# Substitutions in a minibinder against a thioesterase

Target, a thioesterase from an Acidobacteriota bacterium: MAKDVPIGTRAEVTHAVEHRHTLAALSPDLPAVLATPWMIGWMEYACYQAQQPFCEDGETTVGTAIHVDHRAPTTVGQKVIAEAVLERVDGRFFIYRVSARNEQQPIGSGTVHRAVVNVRRFMEKTKASGDRVIG

Starting binder: DDDDDVMRKELTVRQYIGDDDGIDYVVYRYEDGKLYAYFYDKDGNLLEREEIKKKDNPYYREFKPLLQ

In silico complex, binder last:
């Protein structure tokens, strides 16, 4: 049974920053601070966690748009809390307000759009568009 | 049938650097299947625009999966 997802539905996730999450892990001449793509991944994971209880069997959400600012650095050993709050629904598209903070201050915010998809059909379409196997 | 709309990926990511005399922030944007970086000073003047296309660029490797 599909259920409408209420505006204000929310989740948060917490991760400690490790060296592998930093810019220095991507290139040794960069500083050892949290890389933006990891912060965004945690924001999207929060969206996924918020949405998952409302998905029917065989459905999930996939990301369709990201509009995010990363405003402050986070060093290794600090915790980051990423939060997602459902702001708007447009059919099968769900617009989340996302934010992240470390132990001292907010570090990023914006919006993430997710779409509800049928897992099997989405995987079939993705595979057909991106993969040809030649023996 | 409407899964075509979910294959469209939009990305606008602003990363603040806070350089005193130079680049204040970078905007990463996906345009026409390509990833670009726009470099701005603190007054919002565009200093440079660059396509990020090298596979060894850390930002290409990290942002490309988000565009999938």
């Amino acid at each position: 049974m599909a259920k409408d997802v209420p505006i204000g539905t929310r989740a948060e996730v917490t991760h400690a920053v490790e060296h592998r999450h930093t810019l220095a892990a991507l290139s040794p001449d960069l500083p050892a601070v949290l890389a933006t793509p990891w912060m965004i991944g945690w924001m999207e994971y929060a969206c996924y966690q918020a949405q998952q209880p409302f998905c029917e069997d065989g459905e999930t959400t996939v990301g369709t748009a990201i509009h995010v600012d990363h405003r402050a650095p986070t060093t290794v050993g600090q915790k980051v809390i990423a939060e997602a709050v459902l702001e708007r629904v447009d059919g099968r598209f769900f617009i989340y307000r996302v934010s992240a903070r470390n132990e001292q201050q907010p570090i990023g915010s914006g919006t993430v759009h997710r779409a509800v998809v049928n897992v099997r059909r989405f995987m079939e379409k993705t595979k057909a568009s991106g993969d040809r196997v030649i023996g | 049938d409407d899964d075509d709309d979910v294959m469209r990926k939009e990305l606008t990511v602003r990363q603040y650097i806070g350089d005193d005399d130079g680049i204040d922030y970078v905007v990463y944007r996906y345009e026409d299947g390509k990833l670009y970086a726009y470099f701005y000073d603190k007054d919002g003047n565009l200093l440079e625009r660059e396509e990020i296309k090298k596979k060894d660029n850390p930002y290409y490797r990290e942002f490309k999966p988000l565009l999938q």

All structures and binding outcomes here are computed rather than measured.

## p.Leu11Phe and p.Glu31Lys

If we swap in p.Leu11Phe and p.Glu31Lys, does the binder hold onto the target any differently?

Prediction: Yes, it holds on better. On the binder's first strand, Leu11 only grazes target Ile66, whereas the larger Phe11 packs against it. Position 31 has no lasting contact either way, so the ring is the likelier cause, though neither substitution is tested alone. Despite losing hydrogen bonds to target Gly63 and His67, this mutant becomes the parent sequence.

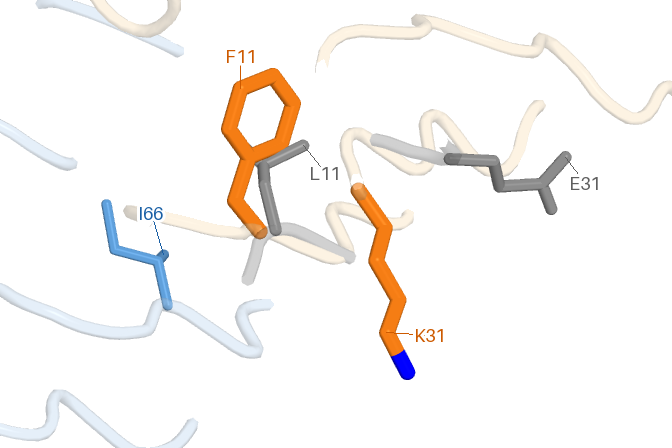
The p.Leu11Phe and p.Glu31Lys substitutions, with old side chains gray, new ones orange and target Ile66 blue. Here and below, any dashes link polar atoms that lie close in one sampled model; the description keeps to bonds found in a majority of the models.

## p.Glu62Lys and p.Leu66Ile

Assume p.Glu62Lys and p.Leu66Ile are introduced. Is binding predicted to drop?

Prediction: Yes, it drops. In the binder's helix, Glu62 rests against target Leu23, Leu26 and Pro37, while Lys62 finds no stable partner. Binder Ile66 keeps leucine's contact with target Ile40 but loses Pro37. Reduced helix packing probably explains the drop, and the parent sequence stays.

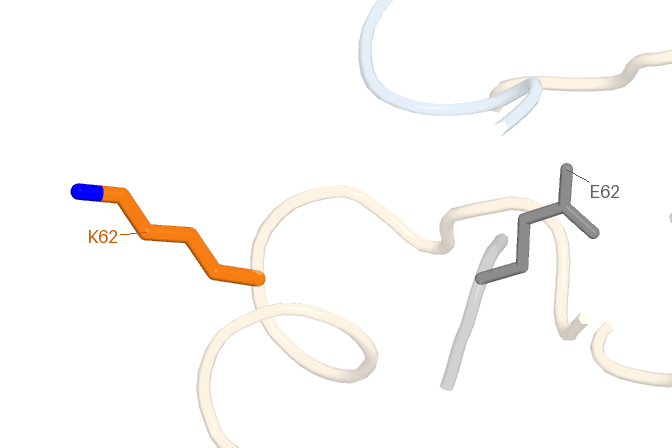
The p.Glu62Lys site, with the old binder overlaid on the new pose and no target residue near enough to draw.

## p.Lys9Glu

Is p.Lys9Glu favourable or unfavourable for binding?

Prediction: Unfavourable. Binder Lys9 forms a salt bridge with target Glu44 and lies against Thr64. Glutamate loses the bridge and hardly reaches Thr64, and neighbouring binder Glu10 loses its backbone hydrogen bond to that threonine. Reversing the charge near an acidic partner appears to loosen the start of the strand. Lys9 stays.

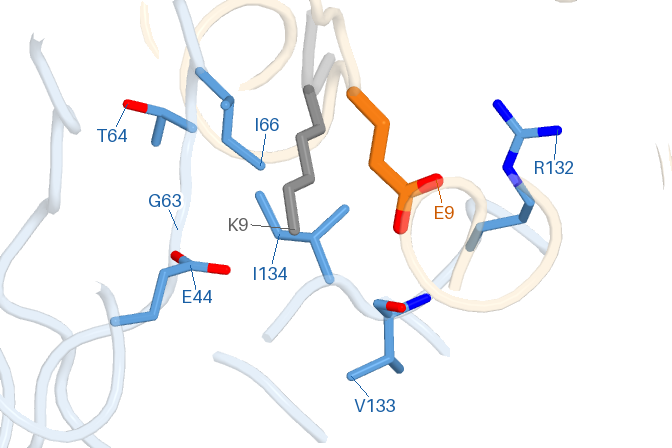
The p.Lys9Glu site, with target residues including Glu44, Gly63 and Thr64.

## p.Thr12Ser and p.Tyr16Lys

With p.Thr12Ser and p.Tyr16Lys swapped in, does the binder's hold change?

Prediction: Yes, it weakens. Both positions keep their backbone hydrogen bonds to the target. Binder Lys16 still touches target Arg71, but lacks tyrosine's hydrogen bond to it and brings a like charge. Ser12 also favours a strand less than threonine does. Either could matter, and neither is kept.

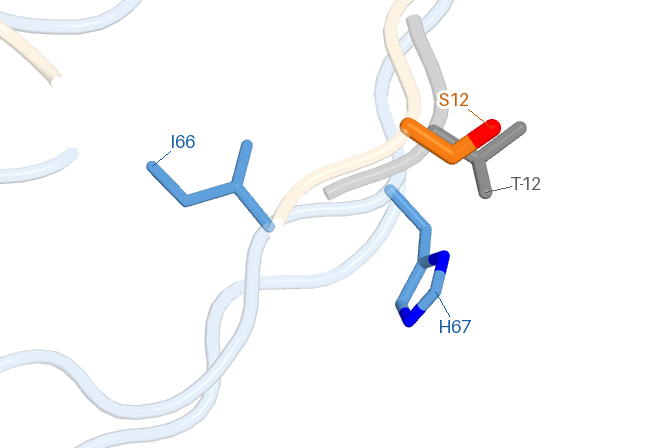
The p.Thr12Ser site beside target Ile66 and His67.

## p.Asp3Asn and p.Arg61Pro

Suppose the binder carries p.Asp3Asn and p.Arg61Pro. Is binding expected to fall?

Prediction: Yes, it falls. Binder Asp3 forms salt bridges with target Arg92 and Lys125, which neutral Asn3 only brushes. Pro61 loses arginine's faint contact with target Leu26 and Ser27, and may strain the binder's helix. The two effects cannot be separated, and the mutant is set aside.

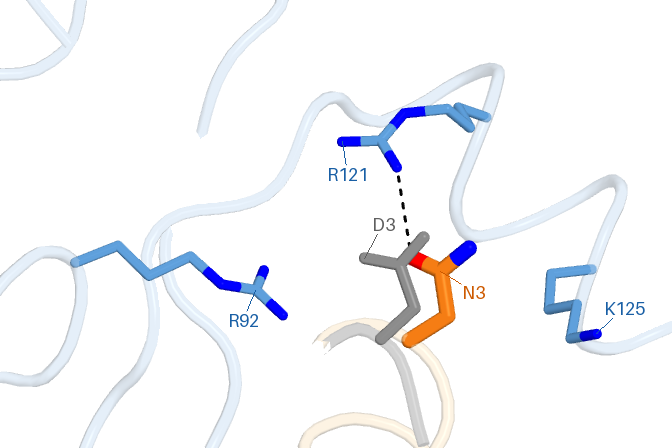
The p.Asp3Asn site with target Arg92, Arg121 and Lys125.

## p.Arg14Lys and p.Glu62Asp

Are p.Arg14Lys and p.Glu62Asp together favourable or unfavourable?

Prediction: Unfavourable. Binder Lys14 reproduces arginine's contacts, but the shorter Asp62 no longer reaches target Leu23. Binder Gln15 also loses its hydrogen bond to target Thr36, and binder Leu66 its contact with target Pro37. Lost reach at position 62 is a plausible cause. The parent sequence stands.

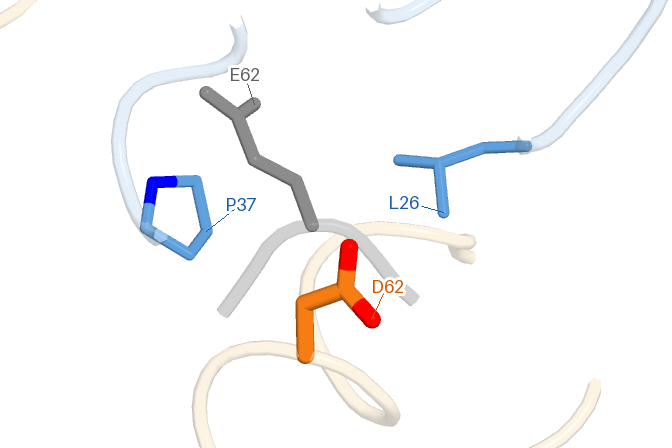
The p.Glu62Asp site with target Leu26 and Pro37, the old binder overlaid on the new pose.

## p.Phe63Tyr

If we swap in p.Phe63Tyr, does the binder hold on any differently?

Prediction: Not really; it is much as before. Either ring sits against target Thr36 and Pro37, and the added hydroxyl gains no hydrogen bond to the target. The binder keeps Phe63.

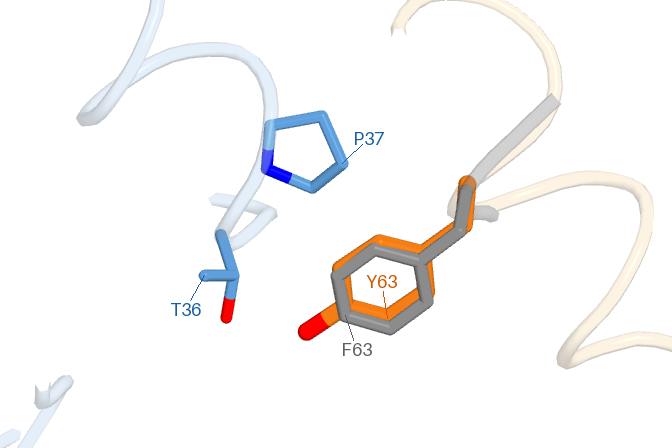
The p.Phe63Tyr site with target Thr36 and Pro37.

## p.Phe11Met

Assume p.Phe11Met is introduced. Is binding predicted to drop?

Prediction: No, it stays about level. Methionine packs against target Ile66 as phenylalanine does, suggesting that hydrophobic reach matters more here than aromaticity. Phe11 remains in the parent sequence.

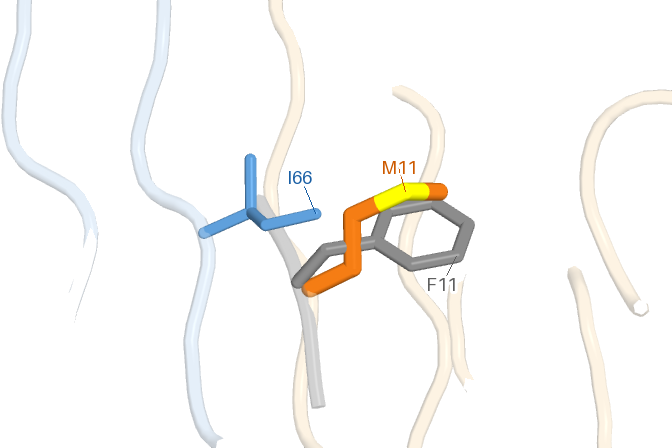
The p.Phe11Met site beside target Ile66.

## p.Asp3Glu, p.Arg14Met, p.Tyr16Phe and p.Glu62Lys

Is combining p.Asp3Glu, p.Arg14Met, p.Tyr16Phe and p.Glu62Lys favourable or unfavourable?

Prediction: Strongly unfavourable. Binder Glu3 still forms salt bridges, Met14 retains the backbone pairing, and Lys62 this time keeps glutamate's packing partners. Binder Phe16, lacking a hydroxyl, loses the hydrogen bond to target Arg71, and binder Leu66 leaves target Pro37. These modest changes do not fully explain so large a drop. None of the substitutions is kept.

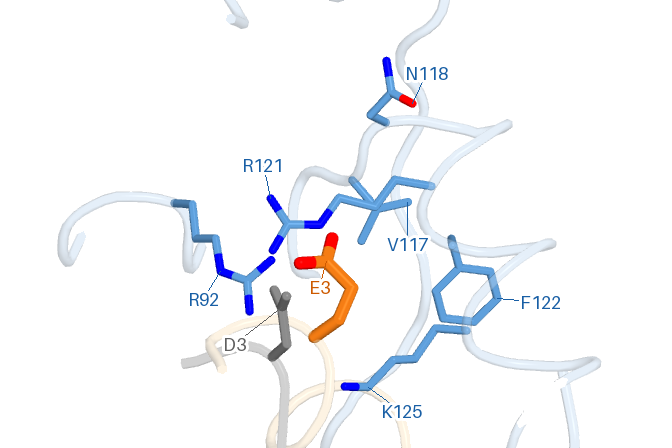
The p.Asp3Glu site, with target residues including Arg92, Arg121 and Lys125.

## p.Met7Leu and p.Phe63Tyr

Does swapping in p.Met7Leu and p.Phe63Tyr alter the binder's hold?

Prediction: Not appreciably. Binder Leu7 trades methionine's contacts with target Lys125 and Thr126 for Phe122. Binder Tyr63 keeps target Pro37 but loses Thr36. The packing seems merely redistributed, and the parent sequence is unchanged.

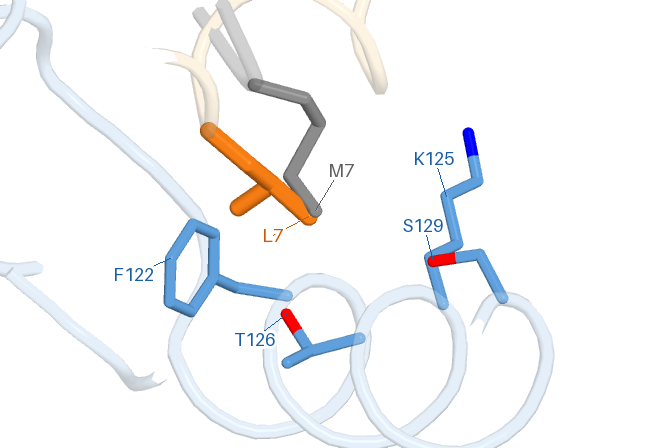
The p.Met7Leu site with target Phe122, Lys125, Thr126 and Ser129.

## p.Arg8Lys, p.Lys9Arg, p.Thr12Ile and p.Arg61Lys

Suppose p.Arg8Lys, p.Lys9Arg, p.Thr12Ile and p.Arg61Lys arrive together. Is binding expected to drop?

Prediction: No, it rises. Binder Arg9 preserves the salt bridge to target Glu44 and packs against target Arg132 despite their like charges. Binder Ile12 keeps the backbone pairing and adds contact with target His67, while binder Asp5 gains a salt bridge to target Arg92. Positions 8 and 61 remain peripheral. No single substitution can be credited, and all four enter the parent sequence.

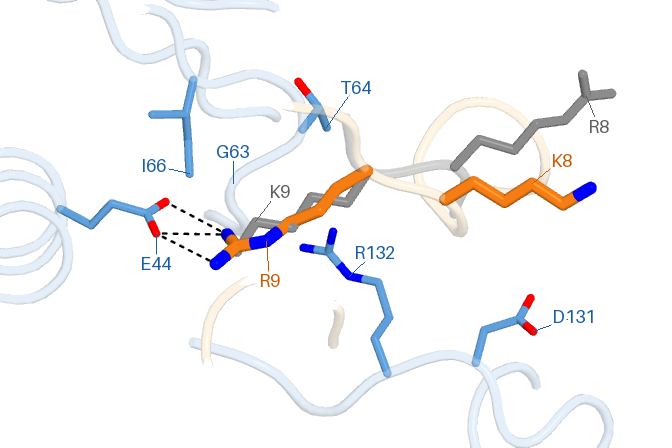
The p.Lys9Arg and p.Arg8Lys sites, with target residues including Glu44, Thr64, Asp131 and Arg132.

## p.Asp4Glu and p.Leu67Met

Are p.Asp4Glu and p.Leu67Met favourable or unfavourable as a pair?

Prediction: Favourable. Binder Asp4 has a salt bridge to target Lys125, which Glu4 only skims, and neither residue at binder position 67 makes lasting contact. The contacts do not explain the gain. Both substitutions are carried forward.

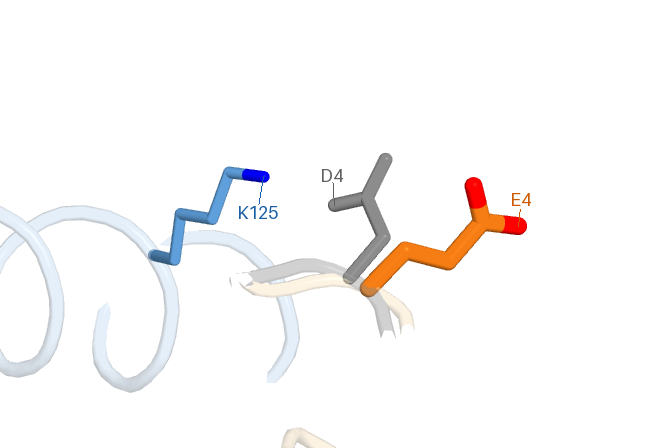
The p.Asp4Glu site with target Lys125.

## p.Arg9Met and p.Ile12Ser

If we swap in p.Arg9Met and p.Ile12Ser, is the hold any different?

Prediction: Yes, it loosens. Binder Met9 lies along target residues Gly63 to Ile66, but gives up the Glu44 salt bridge and a hydrogen bond to the Gly63 backbone. Binder Ser12 loses contact with target His67. Packing may be a poor replacement for charge at position 9, although serine could share the blame. Neither is kept.

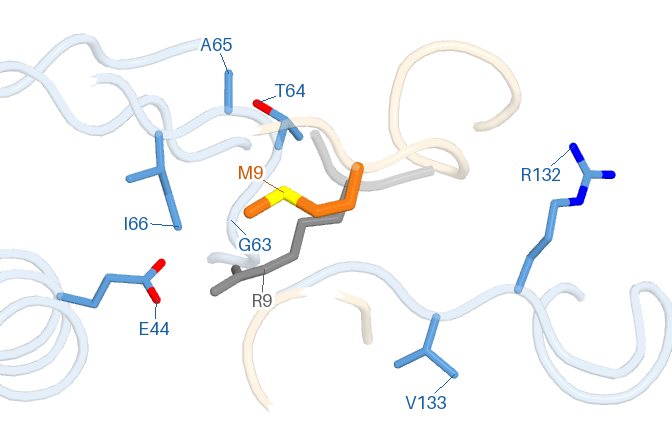
The p.Arg9Met site, with target residues including Glu44, Gly63, Thr64, Ala65 and Ile66.

## p.Met7Leu and p.Ile12Thr

Assume p.Met7Leu and p.Ile12Thr are introduced. Is binding predicted to fall?

Prediction: No, it stays roughly level. Binder Leu7 keeps target Phe122 and Lys125 but loses Thr126. Binder Thr12 keeps its backbone bonds but loses target His67, so that contact seems dispensable when a beta-branched, strand-favouring residue remains. The parent sequence stays.

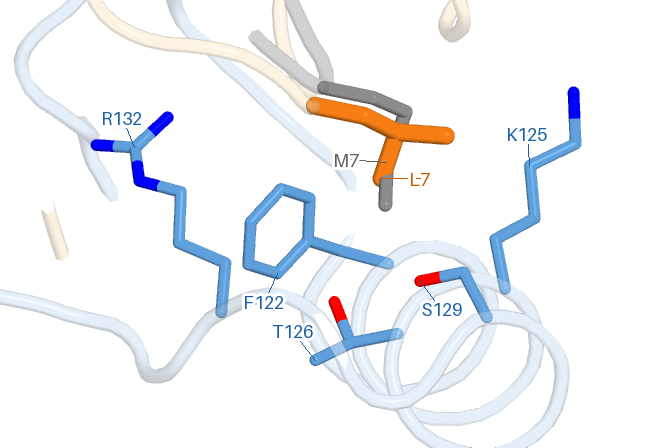
The p.Met7Leu site, with target residues including Phe122, Lys125 and Thr126.

## p.Met7Leu, p.Ile12Thr, p.Gln15Thr and p.Met67Leu

Is a mutant with p.Met7Leu, p.Ile12Thr, p.Gln15Thr and p.Met67Leu favourable or unfavourable?

Prediction: Unfavourable. Binder Leu7 and Thr12 behave as in the previous, neutral mutant, which points to the other two substitutions. Yet binder Thr15 hydrogen-bonds to target Thr36 as glutamine does, and position 67 still has no stable partner, so the contacts leave the cause open. The mutant is dropped.

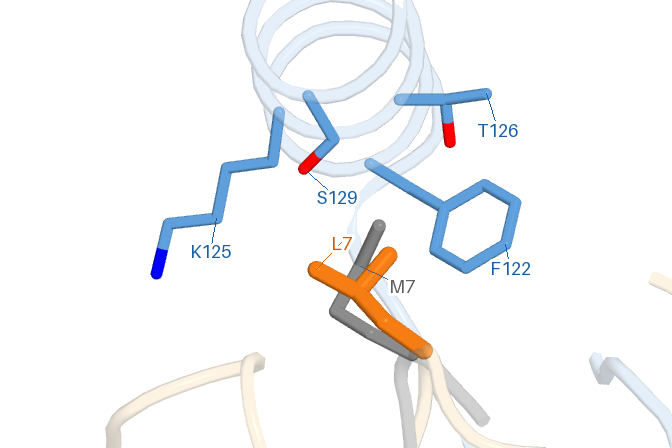
The p.Met7Leu site with target Phe122, Lys125, Thr126 and Ser129.

## p.Gln15Val

With p.Gln15Val swapped in, does the binder hold on any differently?

Prediction: Yes, it holds on better. Binder Val15 replaces a hydrogen bond to target Thr36 with packing against it, while binder Phe63 loses its contact there. Valine suits a strand, but so does threonine, which appears in a mutant predicted to be weaker, so the nonpolar surface may be what helps. Val15 joins the parent sequence.

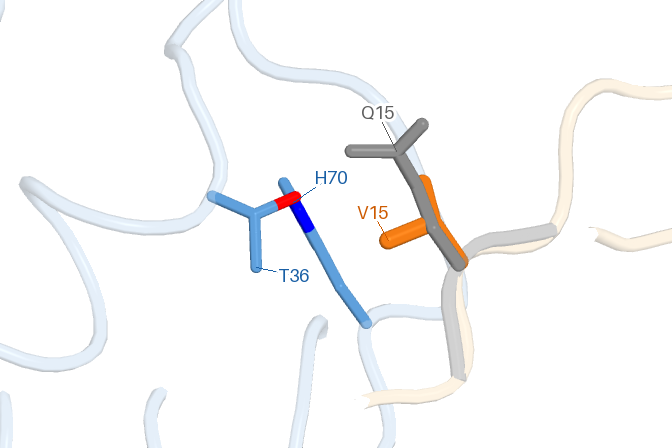
The p.Gln15Val site with target Thr36 and His70.

## p.Met7Leu and p.Tyr38Glu

Suppose p.Met7Leu and p.Tyr38Glu are introduced. Is binding expected to drop?

Prediction: No, it stays about the same. Binder Leu7 matches methionine's contacts with target Phe122, Lys125 and Thr126. Position 38, on the binder's third strand, makes no lasting target contact with either side chain. Neither substitution is adopted.

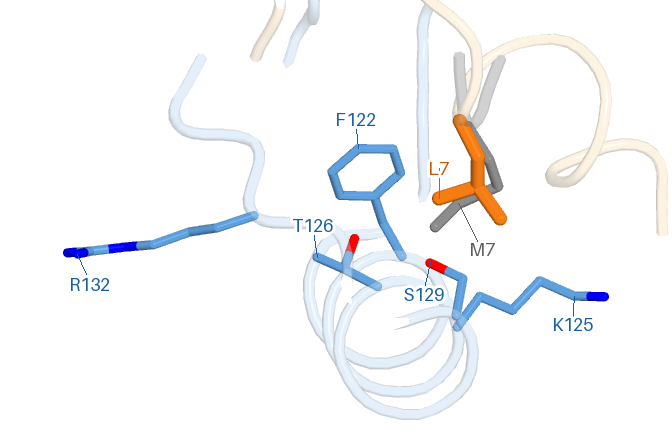
The p.Met7Leu site, with target residues including Phe122, Lys125 and Thr126.

## What the target wants from a binder

The best design is the parent sequence that includes p.Gln15Val, and it is predicted to bind far better than the start, with a confidently modelled interface.

Final binder: DDDEDVMKREFIVRVYIGDDDGIDYVVYRYKDGKLYAYFYDKDGNLLEREEIKKKDNPYYKEFKPLMQ

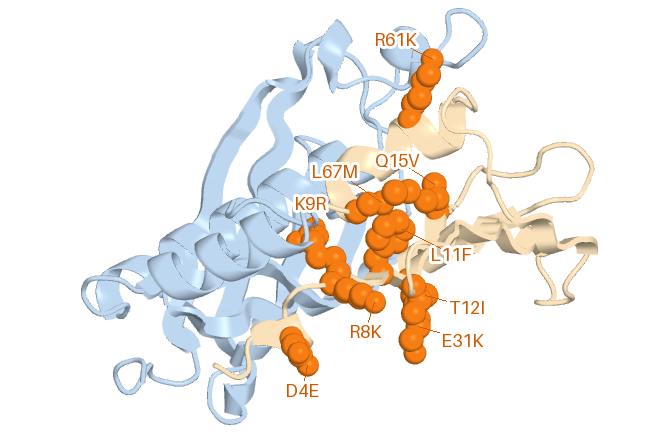
The final complex, with the target pale blue, the binder pale orange and side chains that differ from the start as orange spheres.

The predictions favour a binder strand whose positions 10, 12, 14 and 16 pair through the backbone with the target from Thr64 to His70. Between them, nonpolar side chains supply packing: phenylalanine or methionine at 11 on target Ile66, Val13 on target Ile40 and Val15 on target Thr36. Isoleucine or threonine suits position 12, and tyrosine at 16 offers a hydrogen bond to target Arg71.

In the binder's opening loop, they favour lysine or arginine at 9 for target Glu44, and acidic residues near target Arg92, Arg121 and Lys125. Binder Val6 and methionine or leucine at 7 cover the area around target Phe122. In the helix, Glu62, an aromatic residue at 63 and Leu66 gather around target Pro37.

The predictions argue most directly against glutamate at binder position 9. Asn3, Met9, Ser12, Pro61 and replacements for Arg14, Tyr16, Glu62 or Leu66 also call for caution, though each appears only alongside other substitutions.